Interviewer: What is the target?

Designer: It is a SUF system NifU family Fe-S cluster assembly protein from the DPANN group, possibly just one domain of it. The binder is an antibody Fv.

Interviewer: Here are the starting sequences, numbered sequentially along each chain rather than by an antibody scheme.

Target: MNIYTEIILDLYKNPKNKGVLENPTHESGRNNPLCGDEIKIQLIIEENKIKDVKFLGQGCAISQASASLLTDKIKNMNVEEVKSLNKENVLDLLHIPISPGRLKCALLSLDTLKEALK

Starting Fv: VH: QVQLQESGPGLVKPSETLSLTCTVSGGSLISLYSDLGWIRQPPGKGLEWIGSIFFLGHTSYNPSLKSRVTISVDTSKNQFSLKMNSMTAADTAVYYCARVDEYAFSLTYPGDFDYRVYWGQGTLVTVSS VL: QSALTQPPSVSGAPGQRVAISCTGSSANFADDVYIHWYQQLPRTAPKLLIYGDSKRASGVPDRFSGSQSGTSASLVITGLQPEDEADYFCQSSGGSGYGRVFGTGTKVTVL

The predicted pose of the binder on its target:
Amino acid sequence: MNIYTEIILDLYKNPKNKGVLENPTHESGRNNPLCGDEIKIQLIIEENKIKDVKFLGQGCAISQASASLLTDKIKNMNVEEVKSLNKENVLDLLHIPISPGRLKCALLSLDTLKEALK
Amino acid sequence: QVQLQESGPGLVKPSETLSLTCTVSGGSLISLYSDLGWIRQPPGKGLEWIGSIFFLGHTSYNPSLKSRVTISVDTSKNQFSLKMNSMTAADTAVYYCARVDEYAFSLTYPGDFDYRVYWGQGTLVTVSS
Amino acid sequence: QSALTQPPSVSGAPGQRVAISCTGSSANFADDVYIHWYQQLPRTAPKLLIYGDSKRASGVPDRFSGSQSGTSASLVITGLQPEDEADYFCQSSGGSGYGRVFGTGTKVTVL
């Protein structure tokens, strides 16, 4: 088991940014029928920057770790920078090979985030 | 080599619950790269996916069966199970357990991957009074 | 969630080429969806032949080939042999909104 697999498992057990924002300015939720994942993302955007972010939901270790890493990455980013994030940027956060059957789990966080910014 | 074997009753009365167990040998039950599933086939008909359970116990079910189906894992026995409530004659089928191993080789996506499927021998379940 | 559509049967003489189509909706063939093919001999469990649209599983002869284009996939058997008489199922896997969907199945008869 390599270090990135251990990081994913740790983030599954001890997620970053999991919780509820009291007065979010933006939010969205999505699910993944393949693995039963459901993620909701809440944002506070002020002065065109991500001031705070939380996510809720449940799912496989890959989807939860992706949500923790992505929400941690976007703190204090400009909204346009966040909108430009793509699949490759998110997969790079995981640092493990992702097969086609796991791709939806890995990207659910990004899809949910982009929906929240619409 | 990974091998799968179904066990459980071959006869179930209408309205009762089907309970099947799949024993996995020759490999670890839990992996980031594996999923475990149940498929059924009514006599003379096609294959129907019932549901799958993923690493750490997350499930996905066929929407037409979801209200009646539970798939679970017992890591201490290297087994996973199917429970299906409210059985009817239409549920008469051969039930297969299966394991899918899906391995990616590169951090670059899309990239090459390997795909292996291991099936049990199947067990006929007849729903009859 | 509708099954993928396959012809109920195809036939050929030994040595001939047969093709089995597998068609579905645009969702069944979205970008991150792959088609797998299974062979099922009488009274046996299915066996993986083709995965990821076109890759042969271990031990599968190269006279079996798969392809995918648009909302259709195809399994081709060249040099048809008597032991190829079986049922063949396609399956879509991956993508958003869809679990694992099997095709309706095709019986291959060797004449």
């Amino acid at each position: 088991m390599n270090i990135y697999t251990e990081i994913i498992l740790d983030l599954y057990k001890n997620p970053k940014n999991k919780g509820v924002l009291e007065n979010p300015t933006h939010e969205s939720g999505r699910n993944n029928p393949l693995c039963g994942d459901e993620i909701k993302i809440q944002l506070i955007i002020e002065e065109n920057k991500i001031k705070d972010v939380k996510f809720l939901g449940q799912g496989c270790a890959i989807s939860q770790a992706s949500a923790s890493l992505l929400t941690d990455k976007i703190k204090n980013m400009n909204v346009e920078e966040v909108k430009s994030l793509n699949k490759e940027n998110v997969l790079d956060l995981l640092h493990i090979p992702i097969s086609p059957g796991r791709l939806k789990c890995a990207l659910l966080s990004l899809d949910t985030l982009k929906e929240a910014l619409k | 080599q990974v091998q799968l074997q179904e066990s459980g009753p071959g006869l179930v009365k209408p309205s009762e619950t089907l309970s099947l167990t799949c024993t996995v040998s020759g490999g670890s039950l839990i992996s980031l790269y594996s999923d475990l599933g149940w498929i059924r086939q009514p006599p003379g008909k096609g294959l129907e996916w019932i549901g799958s359970i993923f690493f750490l116990g997350h499930t996905s079910y066929n929407p037409s069966l979801k209200s009646r189906v539970t798939i679970s894992v017992d890591t201490s026995k290297n087994q996973f199970s199917l429970k299906m409530n409210s059985m009817t004659a239409a549920d008469t089928a051969v039930y297969y357990c299966a394991r899918v191993d899906e391995y990616a080789f590169s951090l670059t996506y899309p990239g090459d991957f390997d795909y292996r499927v291991y099936w049990g021998q199947g067990t006929l379940v007849t729903v009859s009074s | 969630q509708s099954a993928l559509t396959q012809p109920p049967s195809v036939s050929g003489a030994p040595g001939q080429r047969v093709a089995i189509s597998c068609t579905g909706s645009s969702a069944n063939f979205a970008d991150d969806v792959y088609i797998h093919w299974y062979q099922q001999l009488p009274r046996t469990a299915p066996k993986l032949l083709i995965y990821g649209d076109s890759k042969r599983a271990s031990g599968v002869p190269d006279r079996f080939s798969g392809s995918q284009s648009g909302t259709s996939a195809s399994l081709v058997i060249t040099g048809l042999q008597p032991e190829d008489e079986a049922d063949y199922f396609c399956q879509s896997s991956g993508g958003s909104g869809y679990g694992r969907v099997f095709g309706t199945g095709t019986k291959v008869t060797v004449l």

Where is the site?

Designer: It spans an N-terminal helix, the region around Cys35 and Cys60, and the stretch from His95 to Leu103. CDR-H1 reaches target Arg102, CDR-H2 faces the helix and cysteines, and CDR-H3 lies along the stretch containing Pro97 and Pro100. All structures here are modeled and all outcomes computed, so read every binding effect as a prediction, not a measurement.

Interviewer: Each mutant is compared with the template, the best design so far. What happens with VH D35W/H58T?

Designer: The pair is predicted to impair binding severely. In the template, VH Asp35 forms a salt bridge with target Arg102, while VH His58 rests on target Gly59 and Cys60 and hydrogen-bonds to the Cys60 backbone. Tryptophan has no charge and threonine has less reach. Either could matter, but the mutant has no reliable pose to inspect.

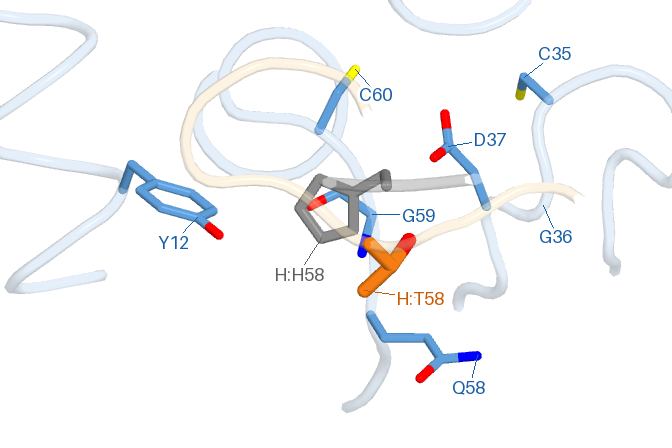
VH H58T near target Cys35, Gly59 and Cys60, with the old side chain gray, the new one orange and target residues blue. Only one of the repeated predictions is pictured each time, with dashes for its possible hydrogen bonds; the text goes by what most predictions agree on, which may be fewer bonds.

Interviewer: And VH F113N with VL D32E?

Designer: The predicted effect is strongly negative, and the complex cannot be modeled with confidence. VH Phe113 lies against target Pro100, and VL Asp32 against target Leu103. Aromatic rings pack well on proline, so a small polar asparagine may be a poor replacement, though the longer acid could contribute too.

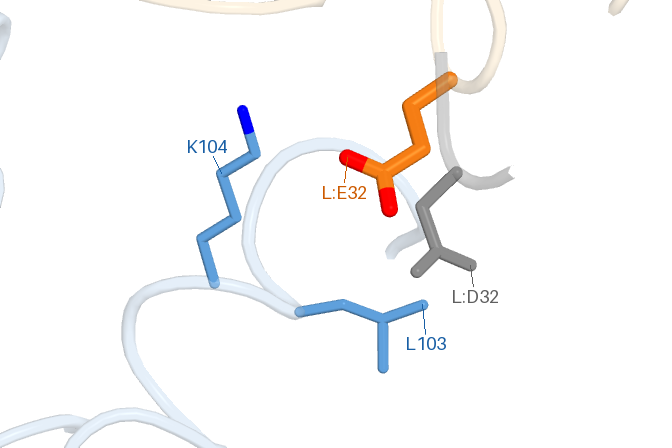
VL D32E with target Leu103 and Lys104.

Interviewer: What about VH D35E/Y109M?

Designer: This is predicted to weaken binding greatly, again with no dependable pose. Glutamate keeps the charge that pairs with target Arg102 but carries it farther out. Methionine removes the VH Tyr109 ring that covers target Leu91, Pro100 and Leu103. Both look fairly conservative, and I cannot divide the cost between them.

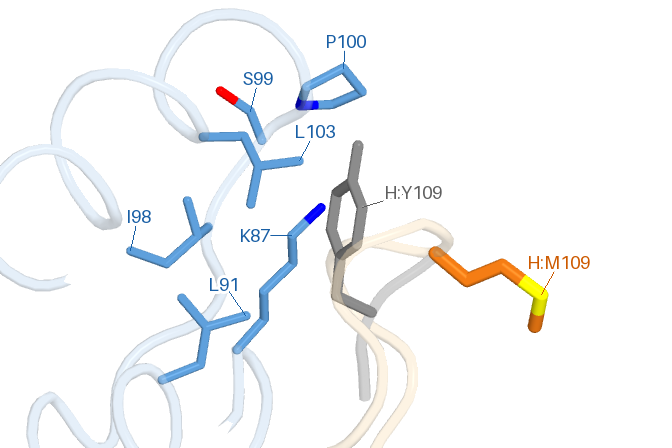
VH Y109M with target Leu91, Pro100 and Leu103.

Interviewer: How does VL S96H fare?

Designer: Predicted binding is essentially unchanged, so the template stays. The serine only grazes target Lys104, whereas histidine packs against target Cys60 and Arg102. Meanwhile VH Ser60 loses its hydrogen bond to the target Leu34 backbone, and VL Asp32 leaves target Leu103. The gains and losses may cancel.

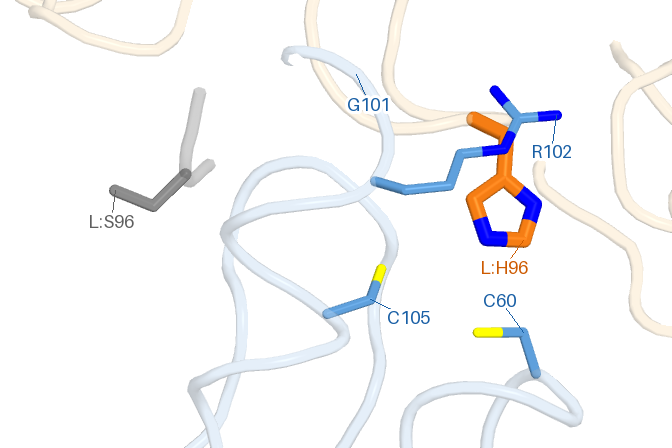
VL S96H with target Cys60 and Arg102, the old binder overlaid on the new pose.

Interviewer: What does VH Y109S do?

Designer: On its own, it is predicted to diminish binding sharply. No trustworthy pose emerges, but serine is too small to cover target Leu91, Pro100 and Leu103 as tyrosine does. I infer that this nonpolar patch needs a broad side chain, perhaps an aromatic one, which also fits the methionine mutant.

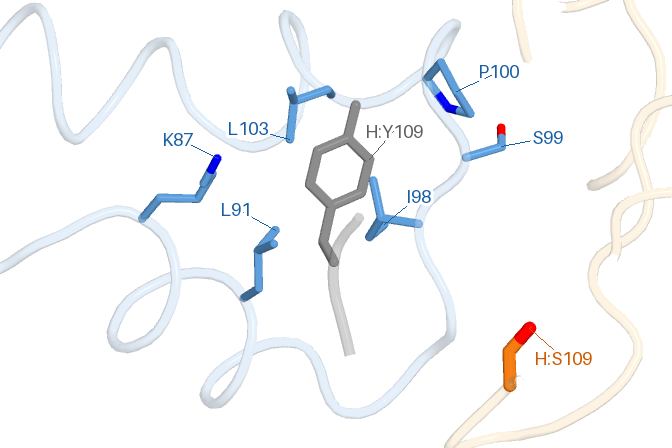
VH Y109S with target Leu91, Pro100 and Leu103, the mutant overlaid on the template's pose.

Interviewer: And VH Y33I/F55W?

Designer: The predicted effect is negative. VH Tyr33 only skims target Pro97 and Arg102, while VH Phe55 sits against target Leu9 and Ala61. Tryptophan might be too bulky there, or isoleucine might disturb CDR-H1. The pose is too uncertain to tell.

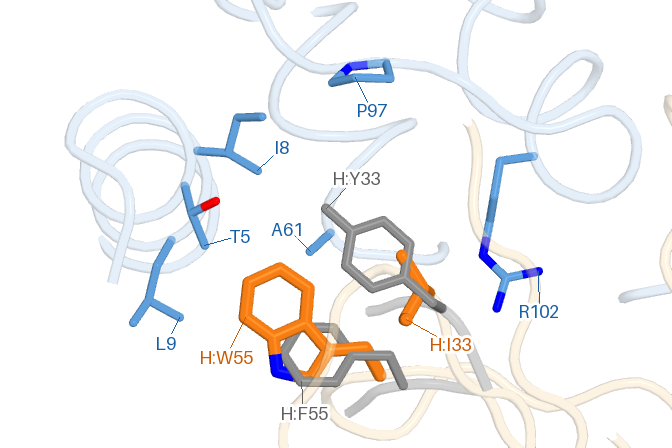
VH Y33I/F55W with target Leu9, Ala61, Pro97 and Arg102.

Interviewer: What comes of VH H58Q/F113I?

Designer: Together they are predicted to impair binding, and no convincing pose results. Glutamine can hydrogen-bond but lacks the flat ring that histidine lays on target Gly59 and Cys60. Isoleucine stays hydrophobic but offers target Pro100 no aromatic face. Ring shape may matter at either position.

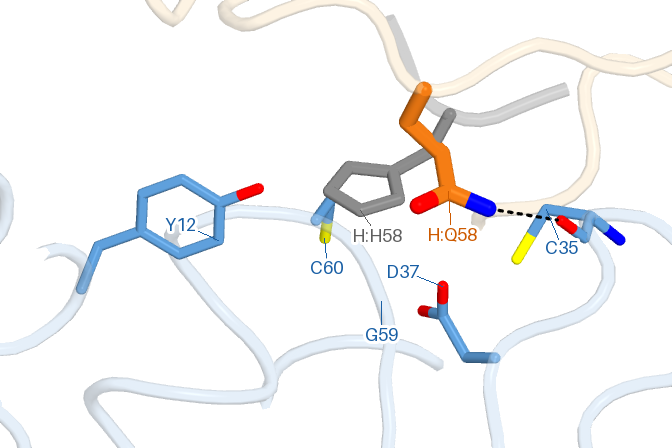
VH H58Q with target Cys35, Gly59 and Cys60.

Interviewer: How about VH F55Y/L56P?

Designer: This pair is predicted to improve binding and becomes the template. VH Tyr55 keeps target Leu9 but gives up Ala61, and VH Pro56 packs on target Tyr12 as leucine did. VH Leu32 gains target Ile8, although VH Phe54 leaves target Cys35 and VH Ser60 loses its bond to the Leu34 backbone. Proline may stiffen CDR-H2 in a shape that suits the helix, but neither substitution can take the credit alone.

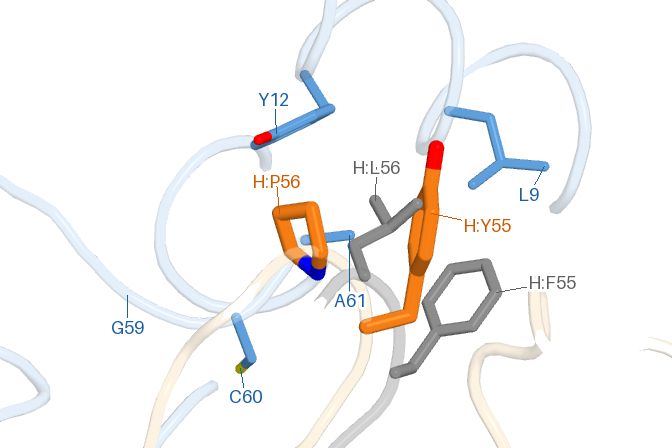
VH F55Y/L56P with target Leu9, Tyr12 and Ala61.

Interviewer: What happens with VH P56K/S106L?

Designer: A large negative effect is predicted, with no credible pose. Lysine puts a flexible, charged chain where proline meets target Tyr12. Leucine adds bulk where VH Ser106 just brushes target Pro97 and Ile98. Either could unsettle its loop.

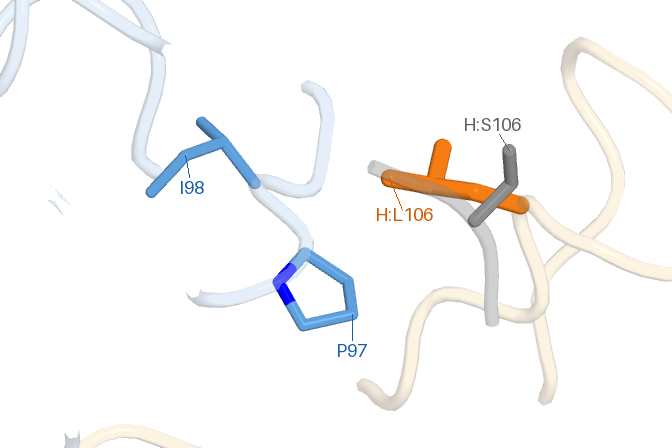
VH S106L with target Pro97 and Ile98, the mutant overlaid on the template's pose.

Interviewer: And VH S34T/F54R?

Designer: They are predicted to strengthen binding, and both carry forward. VH Thr34 keeps serine's backbone hydrogen bond to target Arg102. VH Arg54 packs on Arg102, as phenylalanine does in the template, and adds a hydrogen bond to the target Gly101 backbone. VL Asp32 loses target Leu103.

Interviewer: Don't the two arginines repel?

Designer: Their like charges are close, but arginines can stack, and nearby VH Asp35 may offset the repulsion. The new bond is a plausible source of the gain, though threonine may also help.

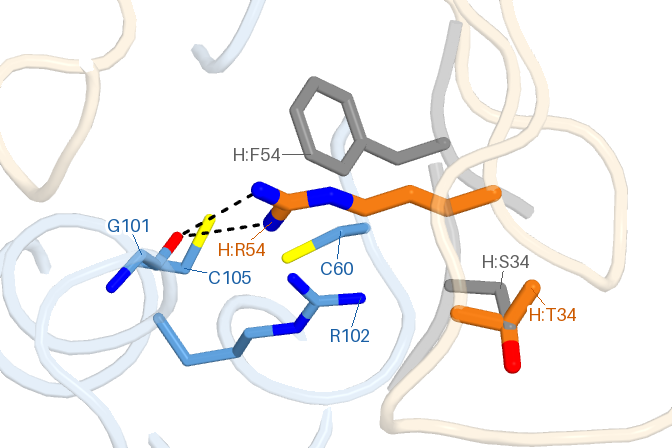
VH S34T/F54R with target Gly101 and Arg102.

Interviewer: What does VL S93W do?

Designer: It is predicted to boost binding and joins the template. Serine has no lasting contact with the target, whereas tryptophan reaches target Leu34 and Cys35. VL Asp32 also returns to target Leu103. This substitution earns the credit by itself, probably because its large ring covers nonpolar surface that serine cannot reach.

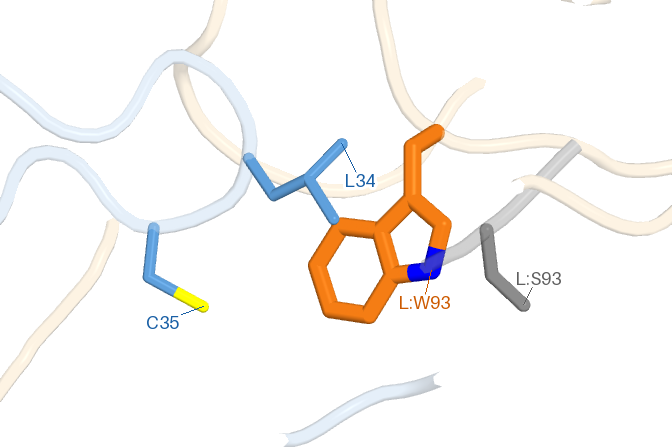
VL S93W with target Leu34 and Cys35, the old binder overlaid on the new pose.

Interviewer: How does VH S60R/F105L fare?

Designer: The predicted effect is heavily negative. VH Arg60 turns serine's glancing contact with target Leu34 and Cys35 into packing and bonds to the Cys35 backbone. However, VH Leu105 loses phenylalanine's light touch on target Pro97, VH Leu107 leaves target His95, and VH Tyr109 leaves target Pro100 and Leu103. VH Pro110 picks up Leu103, but the disturbance to CDR-H3 seems to outweigh the gains.

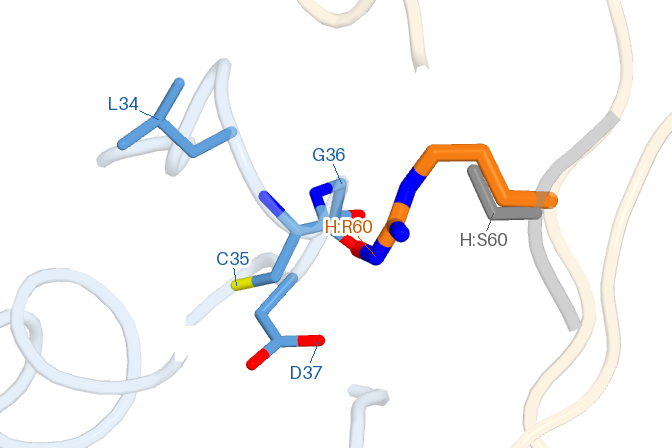
VH S60R with target Leu34 and Cys35.

Interviewer: What about VH S106W?

Designer: It is predicted to weaken binding substantially. Serine grazes target Pro97 and Ile98, and tryptophan grazes only Pro97. VH Leu107 loses target His95, VH Tyr109 loses target Pro100, and VH His58 loses the template's bond to the target Cys35 backbone, while VL Trp93 gains target Gly101. Bulk here probably displaces the loop, consistent with the earlier leucine mutant.

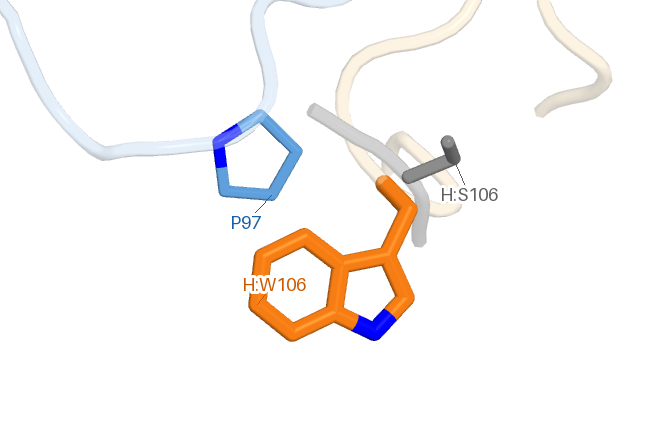
VH S106W with target Pro97.

Interviewer: And VH S60A with VL G97E?

Designer: That combination is predicted to diminish binding. Alanine loses serine's faint contact with target Leu34 and Cys35. VL Gly97 makes a main-chain hydrogen bond with target Pro33, which glutamate gives up for a brush with target Lys104. VL Trp93 also slips off Cys35. Glycine may permit the backbone shape that bond needs, though its role is not isolated.

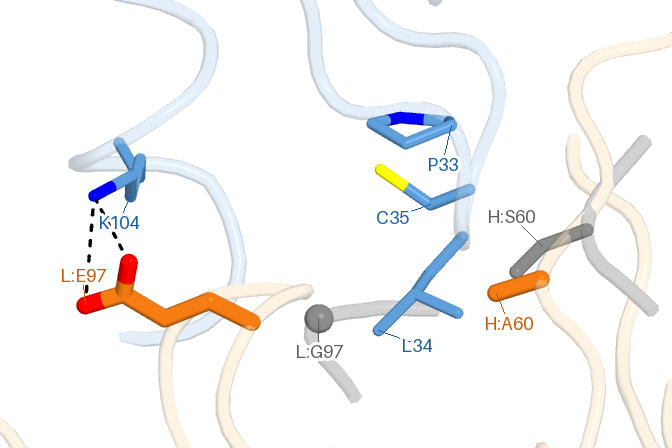
VH S60A and VL G97E with target Pro33, Leu34, Cys35 and Lys104.

Interviewer: What happens with VH F105V/Y109D?

Designer: The mutant is predicted to impair binding badly. Valine loses the slight contact with target Pro97, and aspartate abandons tyrosine's hold on target Pro100 and Leu103. VH Pro110 reaches Leu103, but VH Leu107 loses target His95 and VL Trp93 loses target Cys35. A short, charged side chain seems ill suited to this nonpolar patch, in line with the other Tyr109 replacements, though valine may share the blame.

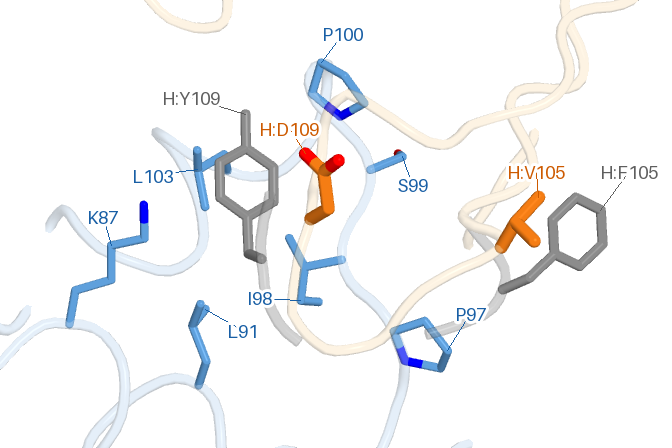
VH F105V/Y109D with target Pro97, Pro100 and Leu103.

Interviewer: How about VH Y33Q/L107W?

Designer: Here the predicted effect is negative. Glutamine skims target Arg102 as tyrosine does, and tryptophan covers target His95, Ile96 and Pro97 as leucine does. VH Ile30 gains target Met1, and VH Tyr109 trades target Pro100 for packing on Ile98 and a bond to its backbone. VL Trp93 loses target Cys35. The new contacts apparently fail to replace the lost ones.

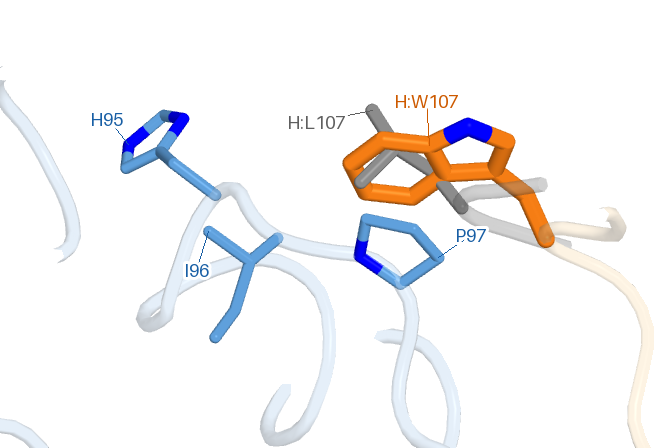
VH L107W with target His95, Ile96 and Pro97.

Interviewer: And VH P56T with VL Y98I?

Designer: They are predicted to weaken binding greatly, and the pose shifts. In this template VH Pro56 touches target Leu9 and Tyr12, but threonine keeps only Tyr12. Isoleucine loses VL Tyr98's light contact with target Pro33 and Leu34. VH Leu32, VH Tyr55 and VL Asp32 lose target Thr5, Leu9 and Leu103, respectively. Proline may help seat the binder on the helix, although the VL substitution could also cause the shift.

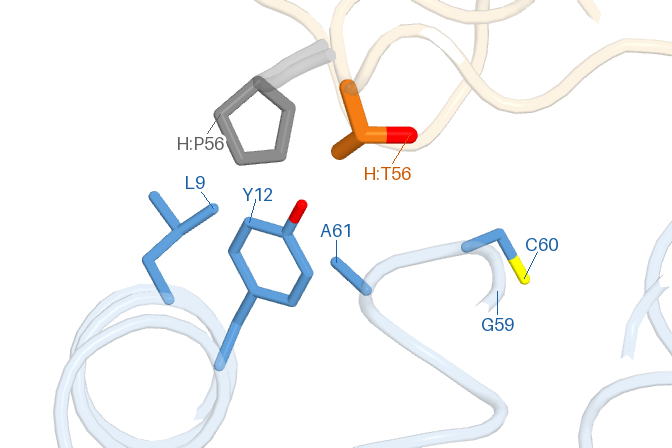
VH P56T with target Leu9 and Tyr12.

Interviewer: Which design is best overall?

Designer: The one carrying VH S34T/F54R/F55Y/L56P and VL S93W. It is predicted to improve binding greatly over the start, and its interface is modeled with confidence.

Final Fv: VH: QVQLQESGPGLVKPSETLSLTCTVSGGSLISLYTDLGWIRQPPGKGLEWIGSIRYPGHTSYNPSLKSRVTISVDTSKNQFSLKMNSMTAADTAVYYCARVDEYAFSLTYPGDFDYRVYWGQGTLVTVSS VL: QSALTQPPSVSGAPGQRVAISCTGSSANFADDVYIHWYQQLPRTAPKLLIYGDSKRASGVPDRFSGSQSGTSASLVITGLQPEDEADYFCQSWGGSGYGRVFGTGTKVTVL

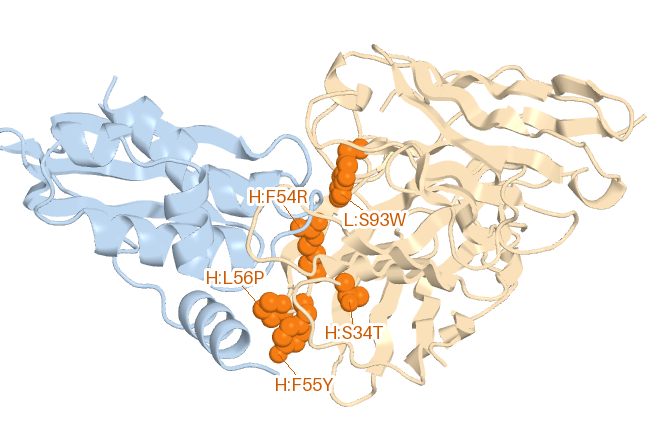
The whole final complex, with the target pale blue, the binder pale orange and side chains that differ from the start as orange spheres.

Interviewer: So what does this target want from a binder?

Designer: The predictions favor hydrophobic cover on its nonpolar patches. Aromatic VH Tyr109, VH Phe113 and VL Tyr34 gather around target Pro100, while VH Ala104 and Leu107 line the stretch from His95 to Ser99. VH Leu32, Tyr55 and Pro56 meet the N-terminal helix, and the large ring of VL Trp93 covers target Leu34 and Cys35.

Polar partners suit the rest. Acidic VH Asp35 and Glu102 form salt bridges with target Arg102, and VH Arg54 bonds to the Gly101 backbone. VH His58 bonds to target Asp37 and the Cys35 backbone, and VL Gly97 to the Pro33 backbone.

The predictions disfavor small or charged replacements for VH Tyr109 and bulk at VH Ser106. Paired substitutions also suggest caution at VH Asp35, Pro56, His58, Phe105 and Phe113. Above all, they favor adding contacts only where CDR-H3 keeps its hold around target Pro100.